User: The target is a GTP pyrophosphokinase from Sarumanvirus: MKIILDAIAFANEKHAGQVRRGSGDPYITHTLAVSYIVAAYKKSKKLPELLVAAILHDILEDTDTTFEELVARFGPLVASLVLELTNDEVQIKVLGKLAYQQNKVRGLSSYGLVLKLADRLHNVSDQPTLKMISDTEDLMATLVRQRKLSKTHKALVAAILKECQAQKDRICGVTHSVMTQHLTQR

The starting design is a nanobody, with each chain numbered sequentially: QVQLVESGGGLVQAGGSLRLSCTASGYSFIILYMAWYRQAPGKERELVAAIYLSGSTDYADSVKGRFTISRDNTKNTVSLQMDSLKPEDTAVYYCNAEVFDLEEAELKVFWGQGTQVTVSS

Co-folded model of the target and the binder:
């Protein structure tokens, strides 16, 4: 419990002034939501470390925090998981975002994949674009077809796909087909 | 529980067109992948065209530019428009779907019964 509370305080300080792109809510609301999703889906002796890694998952990408600082404060498991979840902007430019993410989910550690899926579930639940929904569905298909998954991974994939469907229904459900005549509204 | 129902096969003259259709029915599933495979007598079953949940597609080289796969997610239907048909396109065509069962959280694979396409010269 103490390490989790310390992580929340640290993340709140480091993300101060940062906001969610869609809602404008403080960025800490995203990291807390991701940790809550992890707690809802994962049973593990390492759950405290997983929750800390969820709370801190963007700290290397979005703040001046260093890997060495994470090791010193939260230990090597947390630091390595946060590093796994940190995007490589050079590779994104080379491959494009979807291909980069597809490669990443194939190679993440089992714990890293739990964290990545929890992060994705929150992102698709929080004002997603149609492109984000479509890319997420491709990513889930890649994952299920091309990698062995734990029970927790599969449950998160199911939740993500259900959320994608719900969001398409909310937005009008046209992402997956070319519907030349359905847009005759005036 | 998912079932695949195929239609649209038949006999056609070389240079002609056919449209195959396959509808997936059931509940509590997401179709991740739908595809058409074909099998000519004495040959192995081969992929013809595939479409993913996002709408991305793959085609066998032998049909590229002549066949078009499309998907209507509101009806869980995949179609294969086959133009400029050749006698070598004669085969039994099978619908294939890979689905994620939302209740069991498992990948499942289904096959249709097959529909005959015959292209006369």
């Amino acid at each position: 419990m103490k390490i989790i509370l310390d992580a929340i305080a640290f993340a709140n300080e480091k993300h101060a002034g940062q906001v969610r792109r869609g809602s404008g809510d403080p960025y800490i609301t995203h990291t807390l939501a991701v940790s809550y999703i992890v707690a809802a889906y994962k049973k593990s002796k390492k759950l405290p470390e997983l929750l800390v890694a969820a709370i801190l998952h963007d700290i290397l990408e979005d703040t001046d925090t260093t890997f060495e600082e994470l090791v010193a404060r939260f230990g090597p498991l947390v630091a390595s998981l946060v590093l796994e979840l940190t995007n490589d902007e050079v590779q994104i430019k080379v491959l494009g975002k979807l291909a980069y993410q597809q490669n990443k989910v194939r190679g993440l550690s089992s714990y890293g994949l739990v964290l990545k899926l929890a992060d994705r579930l929150h992102n698709v639940s929080d004002q997603p674009t149609l492109k984000m929904i479509s890319d997420t569905e491709d990513l889930m298909a890649t994952l299920v077809r091309q990698r062995k998954l734990s029970k927790t991974h599969k449950a998160l994939v199911a939740a993500i796909l259900k959320e994608c469907q719900a969001q398409k229904d909310r937005i009008c459900g046209v992402t997956h087909s070319v519907m030349t005549q359905h847009l005759t509204q005036r | 529980q998912v079932q695949l129902v195929e239609s649209g096969g038949g006999l056609v003259q070389a240079g002609g067109s056919l449209r195959l259709s396959c509808t997936a029915s059931g509940y509590s599933f997401i179709i991740l992948y739908m595809a058409w495979y074909r099998q000519a007598p004495g040959k192995e079953r081969e992929l013809v065209a595939a479409i993913y949940l996002s709408g991305s597609t793959d085609y066998a080289d032998s049909v590229k530019g002549r066949f078009t796969i499309s998907r209507d997610n509101t009806k869980n239907t995949v179609s294969l428009q086959m133009d400029s048909l050749k006698p070598e396109d004669t085969a039994v065509y099978y619908c294939n779907a890979e689905v994620f069962d939302l209740e069991e959280a498992e990948l499942k694979v289904f096959w249709g019964q097959g529909t005959q396409v015959t292209v006369s010269s």

How does it sit on the target?

Advisor: The prediction finds no dependable placement for it. All structures and outcomes here are computed, and none is confirmed by experiment.

User: Is Y33H+Y52R bad news for binding?

Advisor: Yes, predicted binding suffers. These mutations replace tyrosines in CDR1 and CDR2, but neither design docks reliably, so contacts can't explain the drop. The starting design stays.

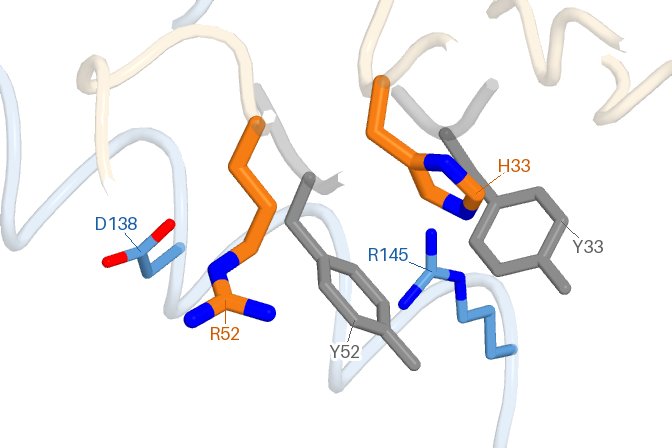
Y33H+Y52R near target Asp138 and Arg145, with old side chains gray, new ones orange and target residues blue. The close-ups each come from a single predicted structure, whose polar contacts are dashed; the text follows the consensus of the predictions, so the two can differ.

User: What does S56R+F100Y do to the interaction?

Advisor: It tightens the modelled interaction, making this the best design so far. A defined pose appears on a helical face of the target. In CDR2, Arg56 forms a salt bridge with target Asp138. In CDR3, Tyr100 lies against target Val144, Val157, Ala158 and Leu161 and hydrogen-bonds to the backbone of Lys154. An aromatic ring suits that nonpolar patch, though either mutation could drive the gain.

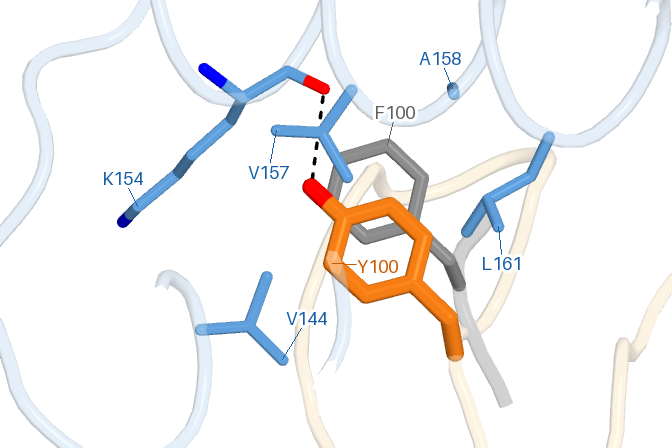
F100Y with target Val144, Lys154, Val157, Ala158 and Leu161.

User: Would Y52H+L53I+L107D disrupt binding?

Advisor: Yes, predicted binding is disrupted, so we discard the mutant. Binder Tyr52 grazes target Asp138 and Arg145, Leu53 rests against target Glu137, and Leu107 covers target Val144 and Arg145. After mutation the pose is uncertain. Putting a charge beside the valine is one possible cause.

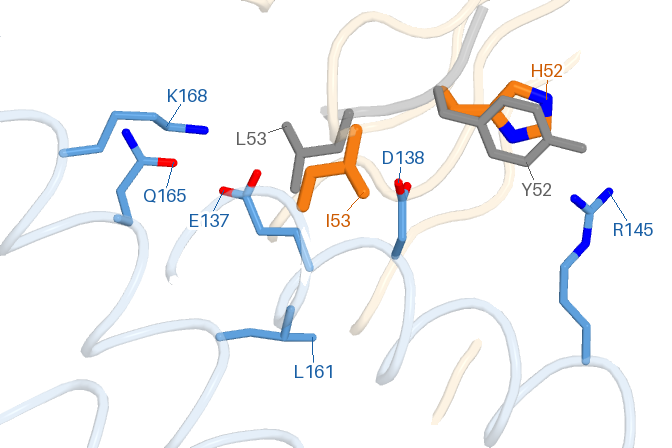
L53I and Y52H near target Glu137, Asp138 and Arg145.

User: Is binding stronger or weaker with I30V+Y52T?

Advisor: Stronger in the prediction, and both mutations carry forward. In CDR1, position 30 trades contact with target Gln165 for a light touch on Leu161, while binder Thr52 only brushes target Asp138. The pose shifts, and binder Lys75 no longer sits close to target Lys168. Smaller side chains may allow a fit that eases this repulsion.

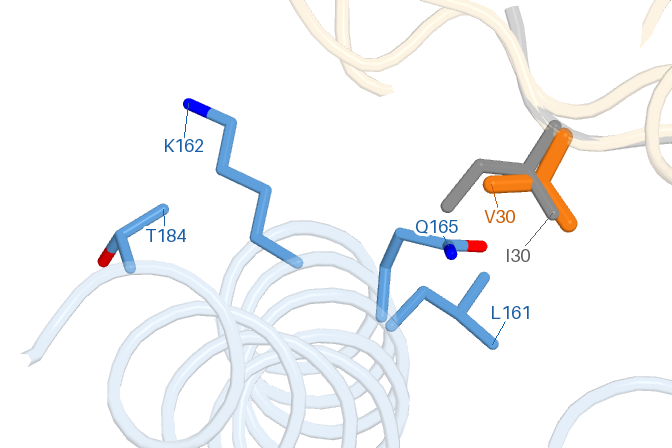
I30V near target Leu161, Lys162 and Gln165.

User: True or false: L32E+Y33F+Y100S would boost affinity.

Advisor: False; predicted affinity falls sharply, and we keep none of it. In the best design so far, Leu32 meets target Ala141 and Leu161, Tyr33 leans on target Arg145, and Tyr100 fills the nonpolar patch. The mutant has no settled placement, plausibly because glutamate and serine are poor substitutes on hydrophobic surfaces.

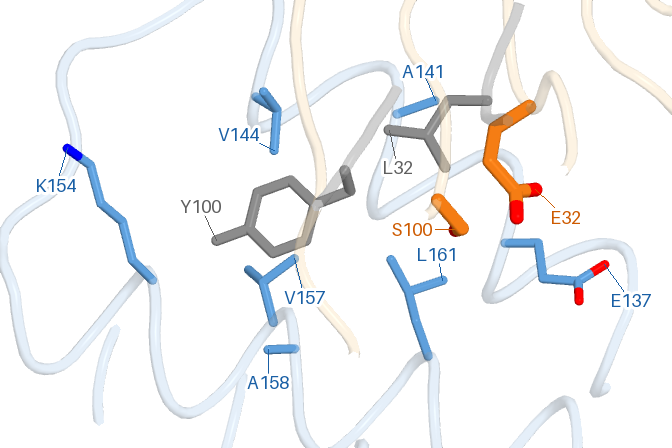
Y100S and L32E near target Ala141, Val144, Val157 and Leu161.

User: Does Y100Q+E106D spell trouble?

Advisor: Yes, computed binding suffers badly, so it is dropped. Glutamine lacks the ring that covers the patch, and aspartate has less reach than CDR3's Glu106, which lies along target Lys154 and forms a salt bridge with it. Either loss could explain why the docking becomes unreliable.

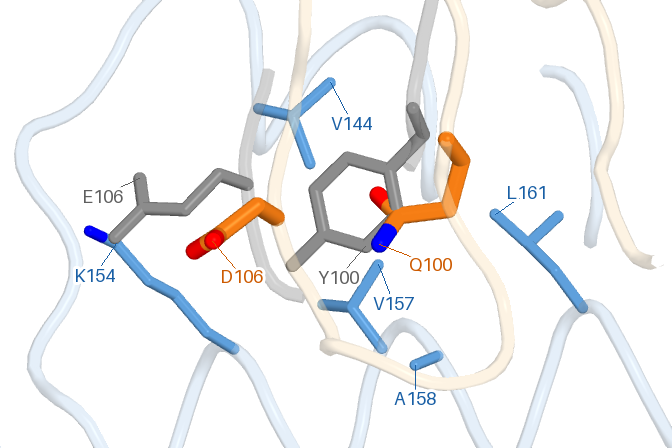
Y100Q+E106D with target Val144, Lys154 and Leu161.

User: Say what L32E+L53H does to the interaction.

Advisor: It greatly loosens the predicted interaction and is set aside. The binder leucines that meet target Ala141, Leu161 and Glu137 both turn polar, and no clear pose remains. Burying Glu32 is probably costly, but His53 may share the blame.

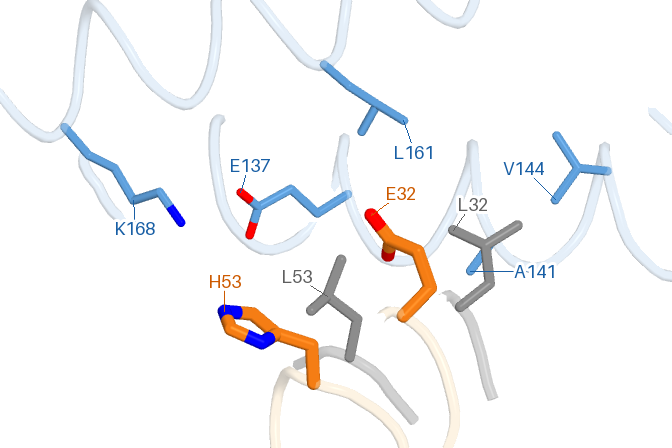
L32E+L53H near target Glu137, Ala141 and Leu161.

User: Would R56H+Y100W disturb binding?

Advisor: Yes, severely in the model, so the best design so far stands. Histidine is unlikely to reproduce Arg56's salt bridge to target Asp138, and tryptophan may be too bulky for Tyr100's spot. With the mutant's placement in doubt, neither idea can be checked.

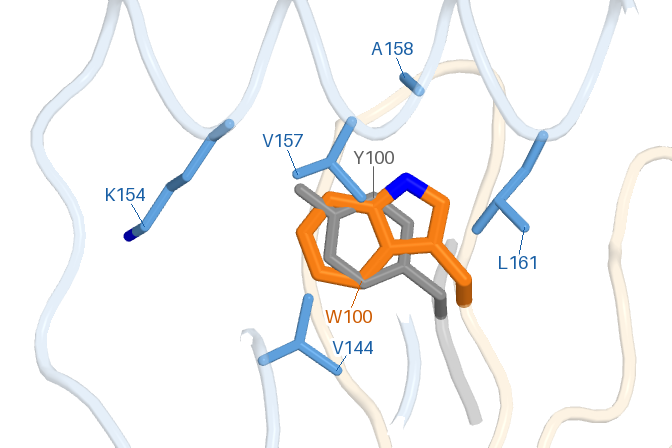
Y100W with target Val144, Val157, Ala158 and Leu161.

User: Pick the word for A105P+L107Y: stronger or weaker?

Advisor: Stronger, as computed, giving a new best design so far. In CDR3, Ala105 meets only target Lys154, whereas Pro105 also reaches Ala155 and Ala158. Tyr107 keeps the leucine's contacts with target Val144 and Arg145. The pose shifts, bringing binder Tyr33 against target Ala141. Proline may add nonpolar surface and stiffen the loop, though its share isn't isolated.

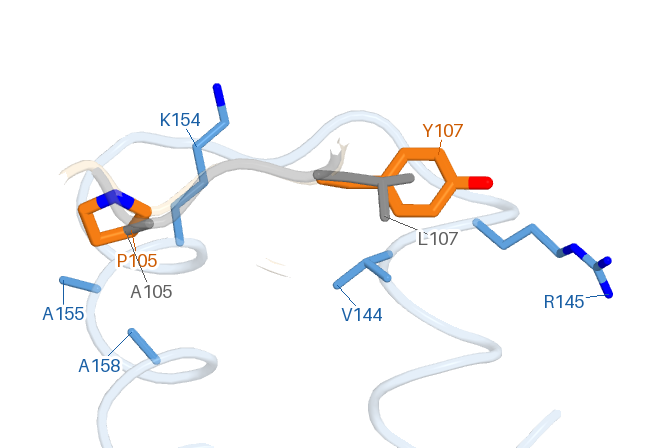
A105P+L107Y with target Val144, Arg145, Lys154, Ala155 and Ala158.

User: True or false: F29I+I31V would raise affinity.

Advisor: True, predicted affinity goes up, and both are kept. Neither CDR1 position makes lasting contact with the target, before or after. The pose shifts, so the effect may be indirect, but contacts don't explain it.

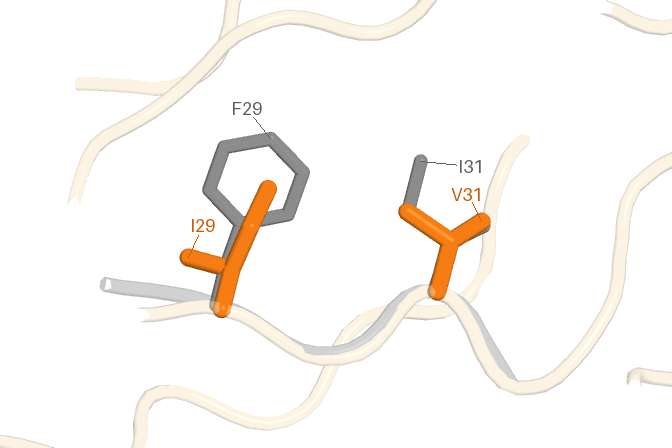
F29I+I31V, with no target residue close enough to draw.

User: Real talk, is T57I+D101V+K108Y bad news?

Advisor: No, good news: modelled binding rises, and all three carry forward. None of these CDR2 and CDR3 positions touches the target consistently in either form. Elsewhere, binder Glu103 gains a salt bridge with target Lys162, while binder Tyr33 eases away from target Ala141 and Arg145. A subtly reshaped CDR3 might be responsible.

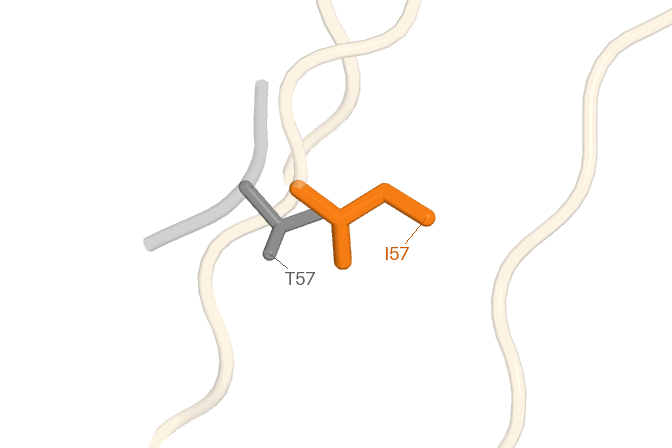
T57I, with no target residue close enough to draw.

User: How does S54I+Y100N+E103R affect the interaction?

Advisor: It loosens the predicted interaction drastically, leaving no trustworthy pose, and is rejected. Binder Ser54 sits against target Ser134 and hydrogen-bonds to Asp138, a bond isoleucine's side chain cannot make. Asn100 gives up the ring, and Arg103 puts a positive charge where glutamate pairs with target Lys162. Any of these could hurt.

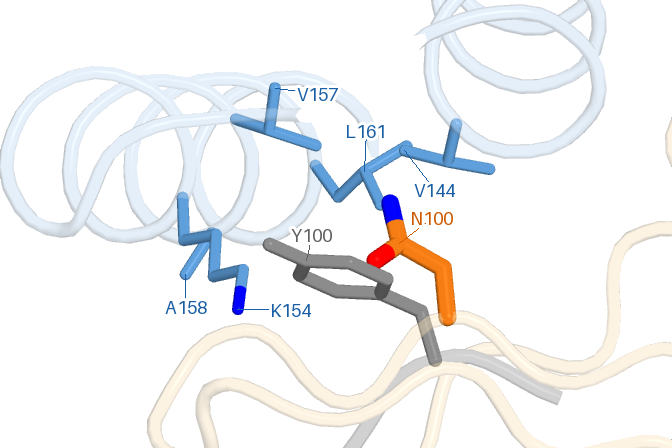
Y100N laid onto the earlier design's pose, with target Val144, Lys154 and Leu161.

User: Would Y33H+L53F+R56Y disrupt binding?

Advisor: Yes, predicted binding drops steeply, so we leave it behind. Where Tyr33 only skims target Arg145, His33 hydrogen-bonds to it and also meets Ala141. Phe53 keeps the contact with target Glu137, and Tyr56 loses what is by now just a faint touch on target Asp138. These contacts don't account for so large a fall.

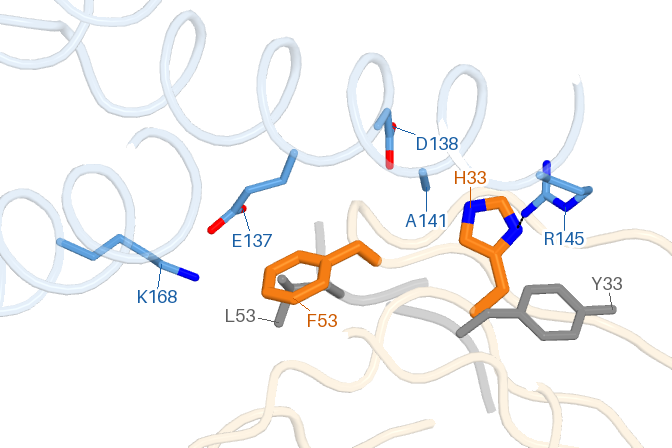
L53F and Y33H with target Glu137, Ala141 and Arg145.

User: Stronger or weaker with Y100K+Y107E?

Advisor: Far weaker in the model, and not kept. Both binder rings border target Val144, with Tyr107 also against Arg145. Charged replacements probably pay heavily to shed water there, and the nanobody no longer finds a definite position.

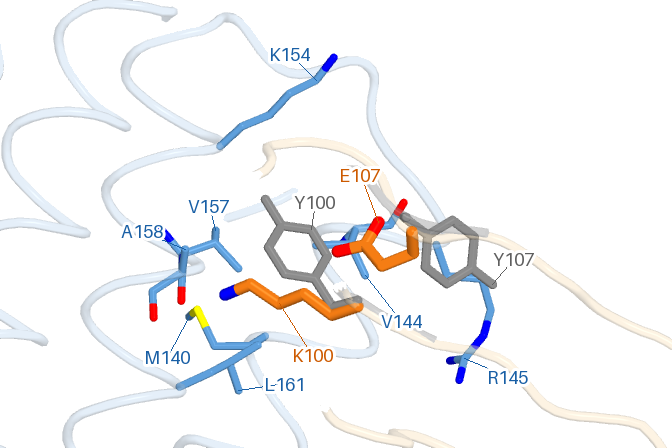
Y100K+Y107E laid onto the earlier design's pose, with target Val144, Arg145 and Leu161.

User: True or false: L32F+Y100A would improve affinity.

Advisor: False; expected affinity plunges, so nothing carries forward. The pose becomes doubtful although both new residues are nonpolar. Ala100 probably leaves the patch uncovered, and Phe32 may crowd target Ala141 and Leu161, where leucine fits.

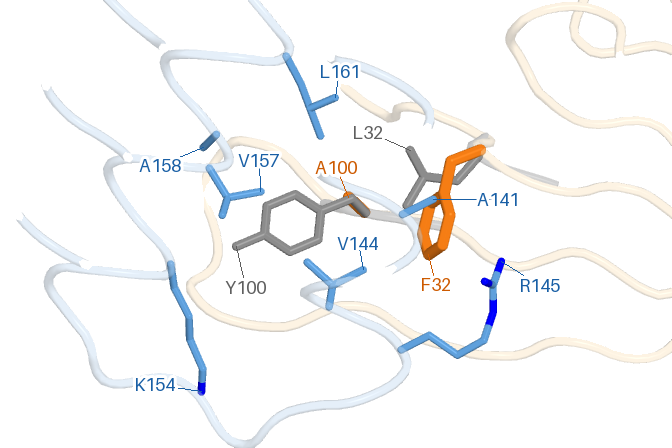
Y100A and L32F laid onto the earlier design's pose, with target Ala141, Val144 and Leu161.

User: Is Y33R+Y100F bad news for binding?

Advisor: No, it's neutral news: predicted binding is about level, and the best design so far stays. Phe100 loses the hydrogen bond to target Lys154's backbone but touches that residue and covers the same patch. Binder Arg33 brings a like charge near target Arg145 without evident cost. Unless the mutations offset each other, the ring seems to matter more than its hydroxyl.

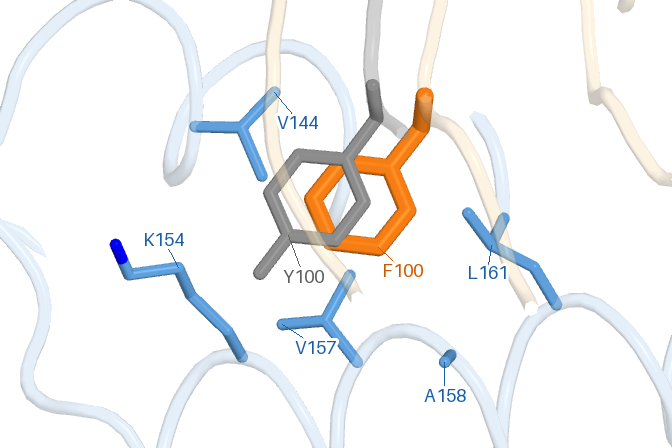
Y100F with target Val144, Lys154, Val157, Ala158 and Leu161.

User: Say what L53W+Y107R does to the interaction.

Advisor: It loosens the computed interaction a great deal and is discarded. Trp53 keeps contact with target Glu137 and adds a hydrogen bond, but Arg107 retains only target Val144, losing Arg145. The pose shifts, parting binder Leu32 from target Leu161 and binder Ser54 from target Ser134. Tryptophan's bulk or repulsion between the arginines could be displacing the nanobody.

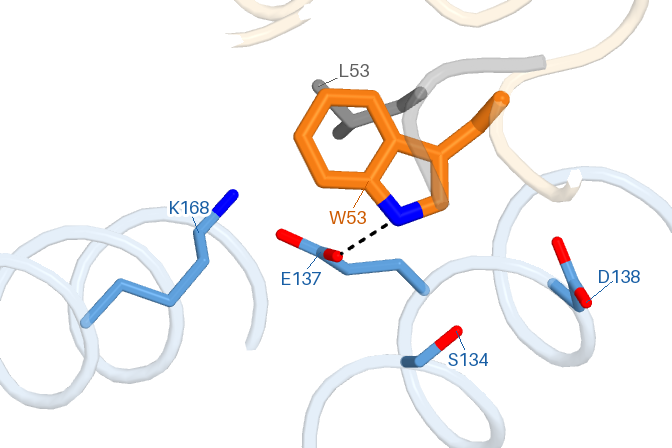
L53W with target Ser134, Glu137 and Asp138.

User: Would T52Y+R56S+E98D disrupt binding?

Advisor: Yes, predicted binding weakens, so it isn't adopted. Tyr52 meets target Ala141 instead of brushing Asp138, Ser56 grazes target Asp138 as arginine does, and CDR3's Asp98 preserves the salt bridge with target Arg145. Contacts give no clear reason, though the first two mutations each undo part of an earlier favorable pair.

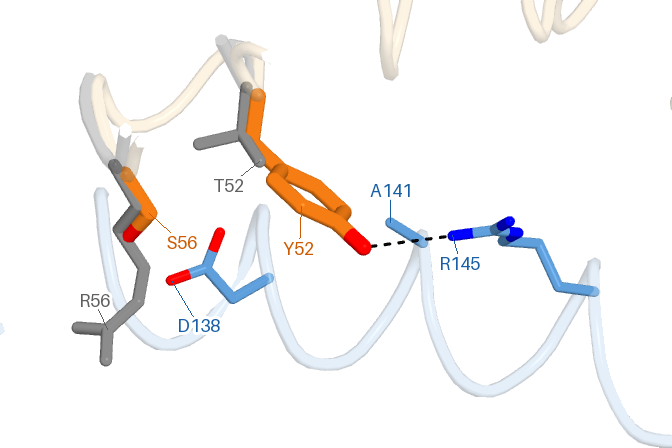
T52Y and R56S near target Asp138, Ala141 and Arg145.

User: Which design is best overall?

Advisor: The one combining S56R+F100Y, I30V+Y52T, A105P+L107Y, F29I+I31V and T57I+D101V+K108Y. Its modelled interface is confident, and its predicted binding is far better than the start's: QVQLVESGGGLVQAGGSLRLSCTASGYSIVVLYMAWYRQAPGKERELVAAITLSGRIDYADSVKGRFTISRDNTKNTVSLQMDSLKPEDTAVYYCNAEVYVLEEPEYYVFWGQGTQVTVSS

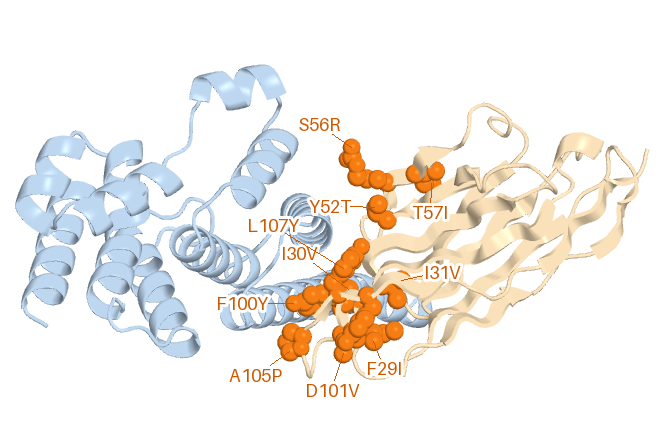
The final complex, with the target pale blue, the binder pale orange and side chains that differ from the start as orange spheres.

User: What does this target want from a binder?

Advisor: The predictions favor nonpolar cover for its helices, bordered by polar partners. Central is a tyrosine or phenylalanine at binder position 100, over target Val144, Val157, Ala158 and Leu161. Around it, binder Val30, Leu32, Leu102, Pro105 and Tyr107 extend the hydrophobic contact.

At the edges, they favor acidic binder residues at 98, 103 and 106, facing target Arg145, Lys162 and Lys154 respectively. In CDR2, Leu53 rests on target Glu137, and the small, polar Ser54 bonds to target Asp138.

They disfavor mutants with small, nonaromatic polar or oversized residues at binder position 100, charges at 32 or 107, or larger aromatics at 32 or 53. An extra hydrogen bond is no guarantee of better predicted binding. Every mutation comes with others, so these preferences for individual positions remain inferences.